Reshaping an antibody Fv against a Citrobacter colicin immunity protein

Our target is a colicin immunity domain-containing protein from Citrobacter: MTNASLWLIDSFLSGALSASEFDKHYSVAWRNYRDSDDINEIDENTKLYVDCVFTALDLYCSDPKLRDDNYLDDCALLSEVASLNKRWRGSD

And this is the antibody Fv we start from: VH: QVQLVQSGAEVKKPGASVKVSCKAFGYTFTNNAIHWVRQAPGQGLEWVGWIFTQFDITRYAQKFQGRVTMTRDTSISTAYMELSRLRSDDTAVYYCARHGWDLRGGIDSWGQGTMVTVSS VL: DIQMTQSPSSVSASVGDRVTIACQASQYVSNYLNWYQQRPGKAPQLLIYAASNLQSGVPSRFSGSGSGTDFTLTINSLQPEDFATYYCQQGYGYRHTFGGGTKLEIK

Co-folded model of the target and the binder:
Amino acid sequence: MTNASLWLIDSFLSGALSASEFDKHYSVAWRNYRDSDDINEIDENTKLYVDCVFTALDLYCSDPKLRDDNYLDDCALLSEVASLNKRWRGSD
Amino acid sequence: QVQLVQSGAEVKKPGASVKVSCKAFGYTFTNNAIHWVRQAPGQGLEWVGWIFTQFDITRYAQKFQGRVTMTRDTSISTAYMELSRLRSDDTAVYYCARHGWDLRGGIDSWGQGTMVTVSS
Amino acid sequence: DIQMTQSPSSVSASVGDRVTIACQASQYVSNYLNWYQQRPGKAPQLLIYAASNLQSGVPSRFSGSGSGTDFTLTINSLQPEDFATYYCQQGYGYRHTFGGGTKLEIK
């Protein structure tokens, strides 16, 4: 179980972390999960969830001067991750 | 069996600092946040802050910002809380406590508490 | 910061009674609301997490409900060991906060 990745997502969704703080730490937690022996111990829906969140962060840019139409801003990132979380849980 | 074992009671004078330790057993220390919560005699629970031990991420209650520092040493599974410029109203039992395994879990394991007495 | 208001501050009840304790957040906290029991001289213990989920080992006479800003802890068929102080706590915002507590006294 990649408890760090899941905890970071929940902290972002709850407002405990900003989008930029979440972006900074999630990549490290996701790589640790991907490279660990624990990857085979979690269910496919949870694997998909944490991987899709990583993909959303790959589309995120915190700097408005560098951001074009292909990147997510802070609000769009929050909306996307909230949508992924809702889908993963199956209900609110 | 999750267990958090805290350092012993402290008696301090106003203006001094105190550092309380919290050693974790029975789980992977870097997987969970550690909260610090205090309780003055006869009073309610007051959240001091949390540290997420994998990344040394900290959040402090506004009233302690600038006076509290939370750290950890992952090599010995130990979290620390240091409170500086102590005042008599800092007299309290200080608990360390683990955030649970569930993403939305509460604070599911508590240390025994450390009494800190600040008196002249 | 999000303020948590508990009511009542204390309650006296008899064994077998149903007791309800309220907790109100000053801002939306979703279901990031937890309940704790603290017996005198002891550390708090988690009863309810995520507003309504019973922690392992907690008797089924305890239940939680609510979402958003208004939350309730209910104890059905009060037992002598339920004499304690109860706290709510939100974990939604940047900084967590506890309610002021409700002292339950058994007649």
């Amino acid at each position: 179980m990649t408890n760090a990745s899941l905890w970071l997502i929940d902290s972002f969704l709850s407002g405990a972390l900003s989008a930029s703080e979440f972006d900074k730490h999630y990549s490290v937690a996701w790589r640790n999960y991907r490279d660990s022996d624990d990857i085979n111990e979690i269910d496919e829906n949870t694997k998909l969830y944490v991987d899709c969140v990583f993909t959303a962060l790959d589309l995120y840019c915190s700097d408005p001067k560098l951001r074009d139409d292909n990147y997510l801003d802070d609000c769009a990132l929050l909306s996307e991750v909230a949508s992924l979380n809702k889908r993963w849980r199956g209900s609110d | 069996q999750v267990q958090l074992v805290q350092s012993g009671a402290e008696v301090k004078k106003p203006g001094a600092s105190v550092k309380v330790s919290c050693k974790a057993f029975g789980y992977t220390f870097t997987n969970n946040a550690i909260h610090w919560v205090r309780q003055a005699p006869g009073q309610g629970l007051e959240w001091v802050g949390w540290i997420f031990t994998q990344f040394d991420i900290t959040r402090y209650a506004q009233k302690f910002q600038g006076r509290v520092t939370m750290t950890r040493d992952t090599s010995i599974s130990t979290a620390y809380m240091e409170l500086s410029r102590l005042r008599s109203d800092d007299t309290a039992v200080y608990y360390c406590a683990r955030h649970g395994w569930d993403l939305r879990g509460g604070i599911d394991s508590w240390g025994q508490g450390t009494m800190v007495t600040v008196s002249s | 910061d999000i303020q948590m208001t508990q009511s009542p501050s204390s309650v006296s009840a008899s064994v077998g009674d149903r007791v309800t304790i309220a907790c109100q957040a000053s801002q939306y906290v979703s279901n990031y609301l937890n309940w704790y029991q603290q017996r005198p001289g002891k550390a708090p213990q988690l009863l309810i997490y995520a507003a309504s989920n019973l922690q392992s080992g907690v008797p089924s006479r305890f239940s939680g409900s609510g979402s958003g800003t208004d939350f309730t802890l209910t104890i059905n068929s009060l037992q002598p060991e339920d004499f304690a102080t109860y706290y709510c706590q939100q974990g939604y915002g940047y900084r967590h906060t506890f309610g002021g507590g409700t002292k339950l006294e058994i007649k």

The site is a mostly helical face of the target. Binder residues carry H: or L: for the heavy or light chain, numbered sequentially along each chain, and residues without a prefix are the target's. At the start, H:A33, H:F52 and H:H99 gather around W7, while H:F55 lies against L8, H25, V28 and A29. H:R59 pairs with E21, and L:Y32 meets D10 and S14.

Every structure and change in binding here is computed, and none is measured. We make each set of replacements on the best sequence so far, which we call the working design.

We begin with H:L103F/L:Y94E, which would seem to leave predicted affinity higher. In the third heavy-chain loop, H:F103 rests on D10 and W88 as the leucine did, but offers them a broader, flatter surface. In the third light-chain loop, a tyrosine that only grazed G15 and A16 becomes a glutamate that settles against A16. H:Q54 also gains a hydrogen bond to N32. Either replacement could be responsible, and both enter the working design.

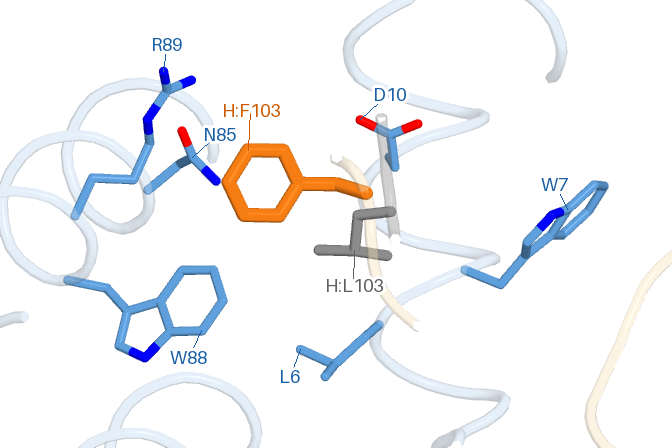
H:L103F is shown near target D10, W88 and R89, with the old side chain gray, the new one orange and the target's residues blue. In every panel, a dashed line is a polar contact in that particular model; the text counts only contacts that most of the models share.

Next is H:H99I/H:D102F/H:I107L, and what it does to modelled binding is improve it. All three sit in the third heavy-chain loop. H:I99 touches W7 less than the histidine did, H:F102 just reaches D10 where the aspartate had no stable contact, and position H:107 stays off the target. Nearby, H:W101 now lies against M1. Removing a negative charge near the acidic D10 may help, though no replacement is tested alone. We carry all three forward.

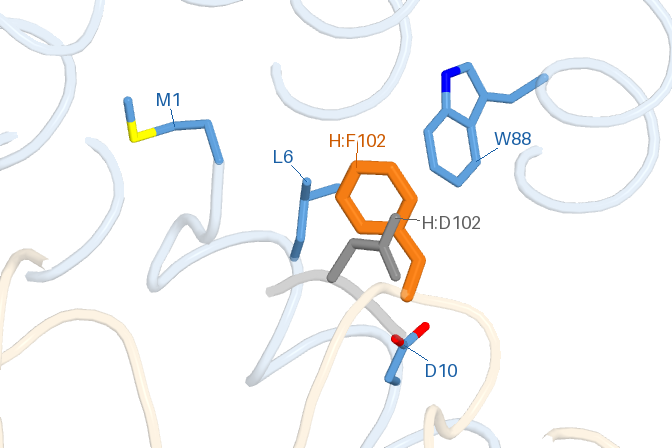
H:D102F is shown with target M1, L6, D10 and W88.

H:F52D/H:F103L, placed in the working design, shifts predicted binding very unfavorably. Beforehand, H:F52 in the second heavy-chain loop covers A4, W7 and L8, and H:F103 has come to lean on R89. Afterward, the binder cannot be placed reliably, so we have no new contacts to read. An aspartate against that hydrophobic patch would plausibly give up water and get little back, but the leucine may contribute too. We keep neither.

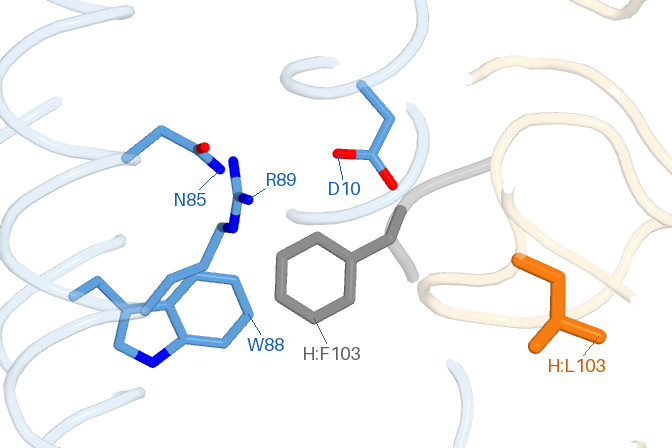
H:F103L is laid onto the earlier design's pose, beside target D10, N85, W88 and R89.

For L:G93M, the computed verdict is that binding holds about steady. The glycine makes a backbone-to-backbone hydrogen bond with S14, and methionine preserves it while adding contact with G15. Across the interface, H:N31 loses its hydrogen bond to the T2 backbone. The gain and loss may offset each other, and the working design keeps its glycine.

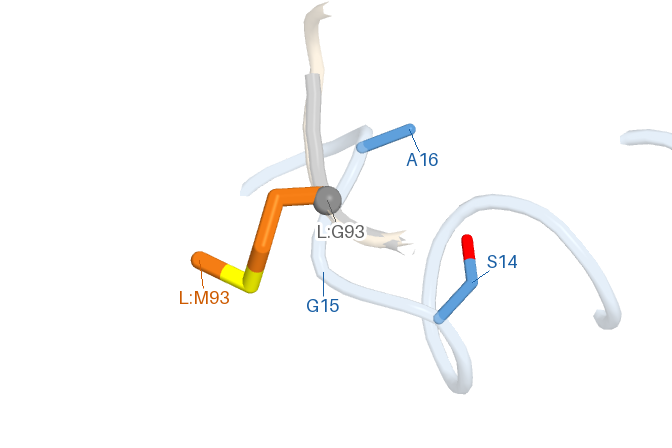
L:G93M is shown with target S14, G15 and A16.

Now take H:A33F/H:R104N: probably a much worse binder, by prediction. The small H:A33, in the first heavy-chain loop, sits directly against W7, while H:R104 only brushes D10. The variant yields no trustworthy complex. A phenyl ring may not fit where a methyl group meets W7, though losing a positive charge near D10 could also matter. We drop both replacements.

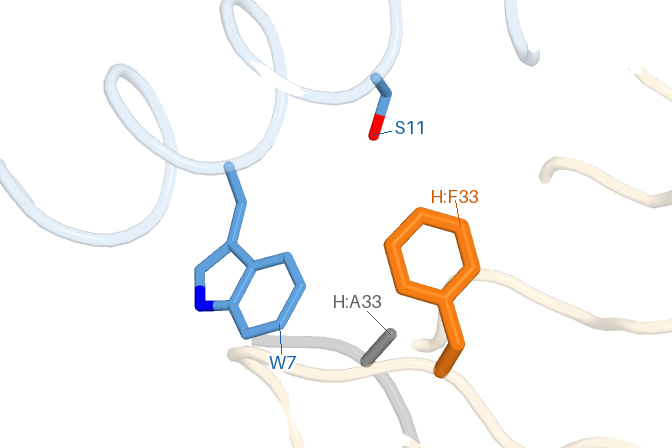
H:A33F is shown with target W7 and S11.

With L:G93A in place, predicted binding falls sharply. The binder's position becomes too uncertain to tell whether the backbone bond to S14 survives. It is tempting to say that only glycine fits here, but the larger methionine was tolerated. The contacts do not explain this result, and the glycine stays.

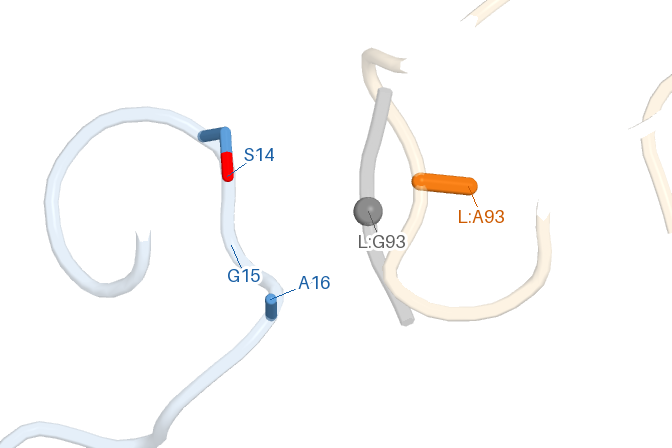
L:G93A is laid onto the earlier design's pose, beside target S14, G15 and A16.

It would seem that our next design, H:N32Y/H:W101Q, leaves expected affinity far lower. Position H:32 grazes T2 whether it is asparagine or tyrosine. The visible change is at H:101, where tryptophan lay against M1 and glutamine merely skims W7. H:N31 also loses its hydrogen bond to D38. Giving up a large ring beside a nonpolar methionine is a plausible cost, though we cannot separate the two replacements. Neither is kept.

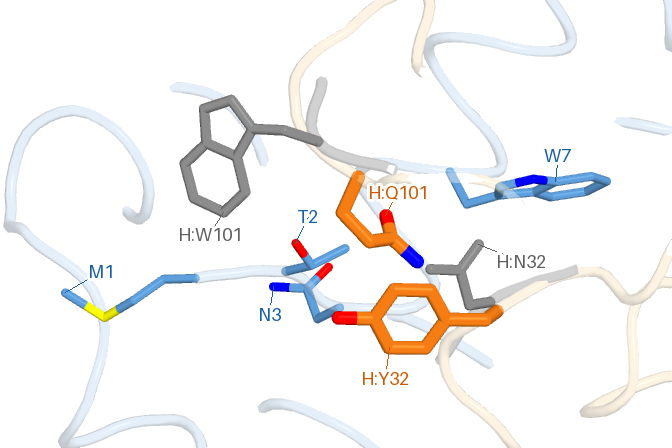
H:W101Q and H:N32Y are shown with target M1, T2, N3 and W7.

What H:N31S/H:R59T/L:Y32W does to computed binding is reduce it greatly. In the working design, H:N31 nestles against T2 and N3 and hydrogen-bonds to D38 and the T2 backbone. H:R59 makes a salt bridge with E21 and a hydrogen bond to the A16 backbone, and L:Y32 rests on S14. No dependable arrangement emerges for the variant. Serine and threonine may be too short to maintain those polar links, but three regions change at once. We set this design aside.

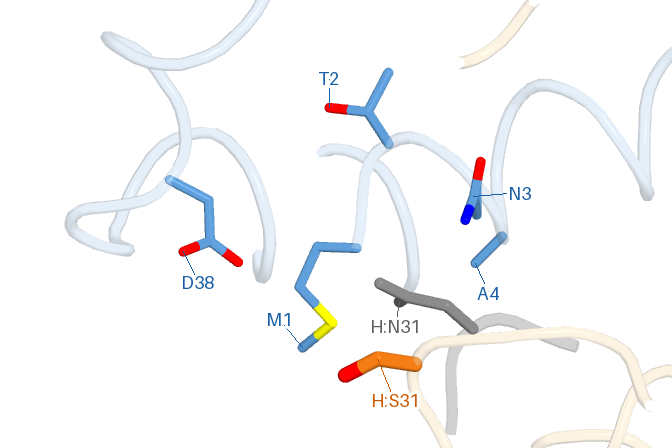
H:N31S is shown with target T2, N3, A4 and D38.

H:I99H/H:F102D/H:F103L restores three starting residues, and it shifts modelled binding unfavorably. Position H:99 loses its faint touch on W7, and H:L103 lies on W7 and D10 where the phenylalanine met R89. H:D102 puts a negative charge close to D10, which supports our suspicion of repulsion there. Further off, H:N31 loses its bonds to T2 and D38, and H:F52 comes away from L8, so this loop seems to influence how the whole binder sits. The working design stands.

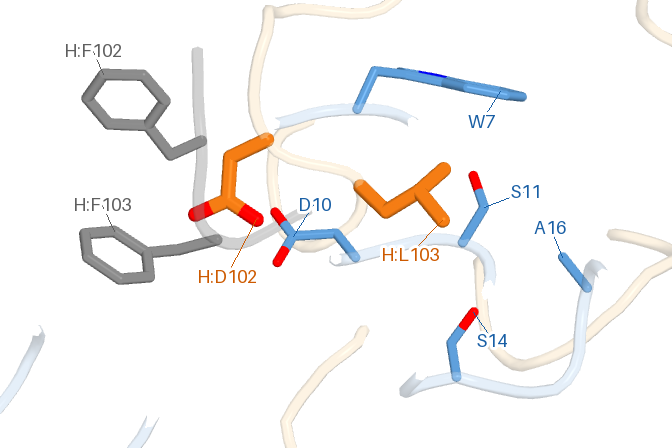
H:F103L and H:F102D are shown near target W7, D10 and S14, with the old binder laid onto the new pose.

For H:W50G/H:R59I, the predicted verdict is much weaker binding. Both lie in the second heavy-chain loop, where H:W50 presses against W7 and H:R59 holds A16 and E21. The variant has no convincing placement. Glycine removes the aromatic surface entirely, and isoleucine's side chain offers neither charge nor a hydrogen bond, so either loss might suffice. We take neither forward.

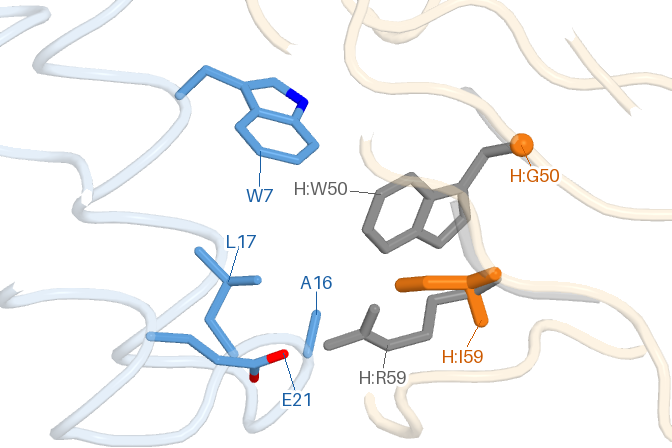
H:R59I and H:W50G are laid onto the earlier design's pose, beside target W7, A16, L17 and E21.

Then comes H:R59Y/H:F103V/H:R104K, which is expected to be a far poorer binder. Again we have only the old contacts to reason from. Lysine keeps the charge near D10, valine offers R89 less surface than phenylalanine, and tyrosine cannot form the salt bridge to E21. Losing H:R59 is a recurring suspect, though so far always in company. The working design is unchanged.

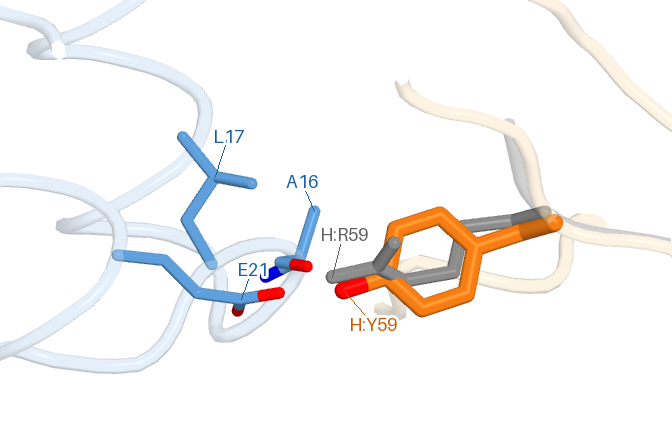
H:R59Y is laid onto the earlier design's pose, beside target A16, L17 and E21.

With H:R59F alone in place, computed binding falls steeply, and the complex is no longer reliably defined. This time one position accounts for the result. Arginine's long, positively charged side chain can serve both the E21 carboxylate and the A16 backbone, and a phenyl ring can make neither bond. Losing those bonds is the likely reason, and it also fits the designs carrying threonine, isoleucine and tyrosine here. We keep the arginine.

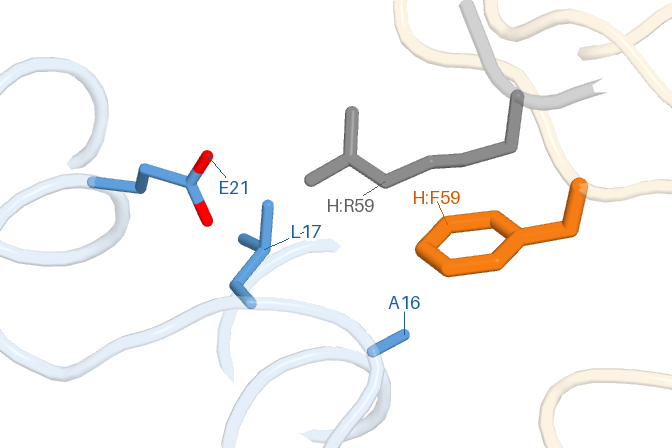
H:R59F is shown with target A16, L17 and E21.

It would seem that L:Y92W leaves predicted affinity higher. In the third light-chain loop, the tyrosine hardly reached S14, whereas tryptophan lies properly against it. L:Y32 also gains packing against D10. The larger ring probably fills out this part of the interface and may help seat that tyrosine. This replacement joins the working design.

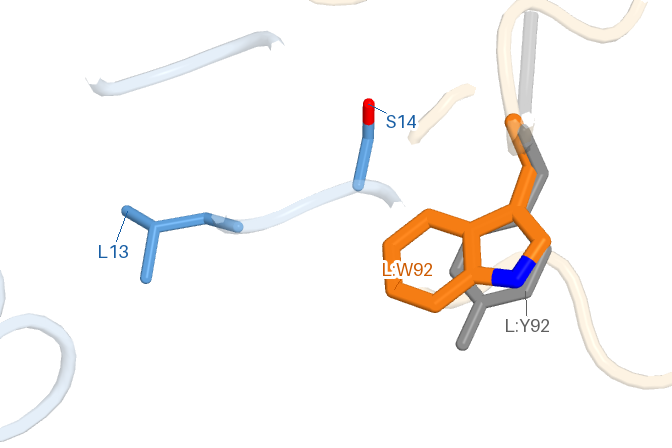
L:Y92W is shown with target L13 and S14.

What L:Y32L does to modelled binding is reduce it. This tyrosine, in the first light-chain loop, lies across D10 and S14 and hydrogen-bonds to D10. Leucine, with no ring or hydroxyl, keeps only the S14 contact. Elsewhere, H:N31 gains a hydrogen bond to the A4 backbone, while L:E94 ends up near the like-charged E21. The lost hold on D10 is the simplest explanation, perhaps compounded by that repulsion. The tyrosine stays.

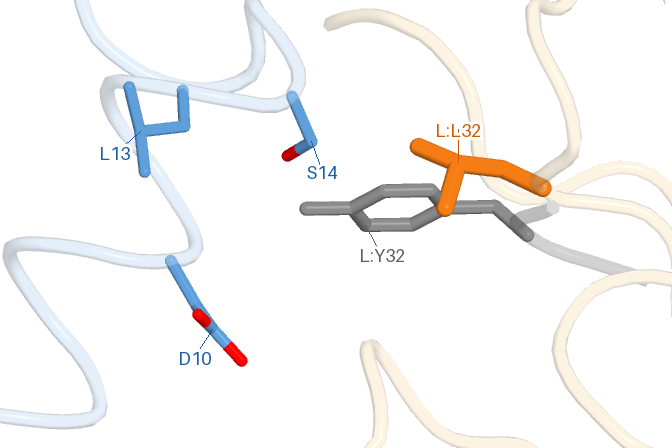
L:Y32L is shown with target D10, L13 and S14.

H:Q54T/H:F55N/H:W101Y, placed in the working design, shifts predicted binding strongly for the worse. Beforehand, H:Q54 hydrogen-bonds to N32, H:F55 covers H25, V28 and A29, and H:W101 meets M1. The variant cannot be positioned with any assurance. Each new side chain is smaller, and polar asparagine seems a poor match for that largely nonpolar helical patch, but we cannot single one out. None is kept.

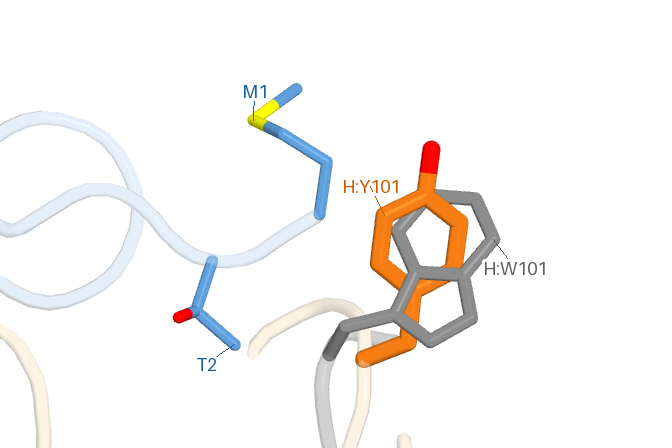
H:W101Y is laid onto the earlier design's pose, beside target M1 and T2.

The best design overall therefore carries H:H99I/H:D102F/H:L103F/H:I107L/L:Y92W/L:Y94E. It is predicted to bind far better than the start, with moderate confidence in the modelled interface.

Here is its sequence: VH: QVQLVQSGAEVKKPGASVKVSCKAFGYTFTNNAIHWVRQAPGQGLEWVGWIFTQFDITRYAQKFQGRVTMTRDTSISTAYMELSRLRSDDTAVYYCARIGWFFRGGLDSWGQGTMVTVSS VL: DIQMTQSPSSVSASVGDRVTIACQASQYVSNYLNWYQQRPGKAPQLLIYAASNLQSGVPSRFSGSGSGTDFTLTINSLQPEDFATYYCQQGWGERHTFGGGTKLEIK

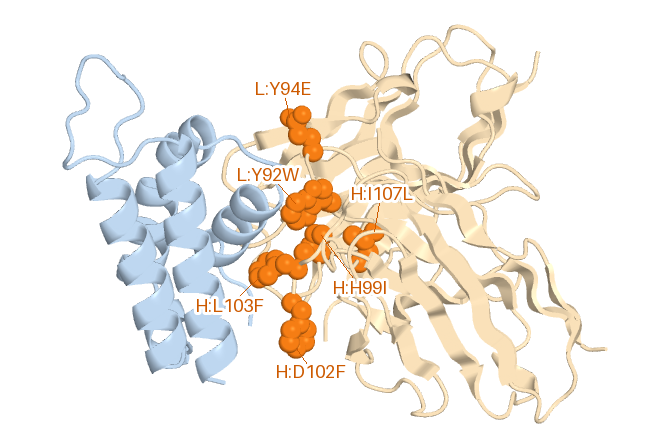
The whole final complex is shown with the target pale blue, the binder pale orange and the side chains that differ from the start as orange spheres.

So what does this target want from a binder? The predictions most directly favor arginine at H:59 for E21 and the A16 backbone, tyrosine at L:32 for D10, and tryptophan at L:92 against S14. Glycine at L:93 supplies a backbone bond to S14, with methionine tolerated and alanine strongly disfavored.

Less certainly, because the evidence comes from grouped replacements, they favor a nonpolar surround for W7, built from a small H:A33 and the rings of H:W50, H:F52 and H:F103. They also favor H:F55 on the H25 to A29 patch, H:W101 against M1, and amide side chains at H:31, for T2 and D38, and at H:54, for N32. What they suggest avoiding is an acid at H:52 or H:102, bulk at H:33, trimming the aromatic side chains that meet the target, and, most consistently, giving up the arginine that faces E21.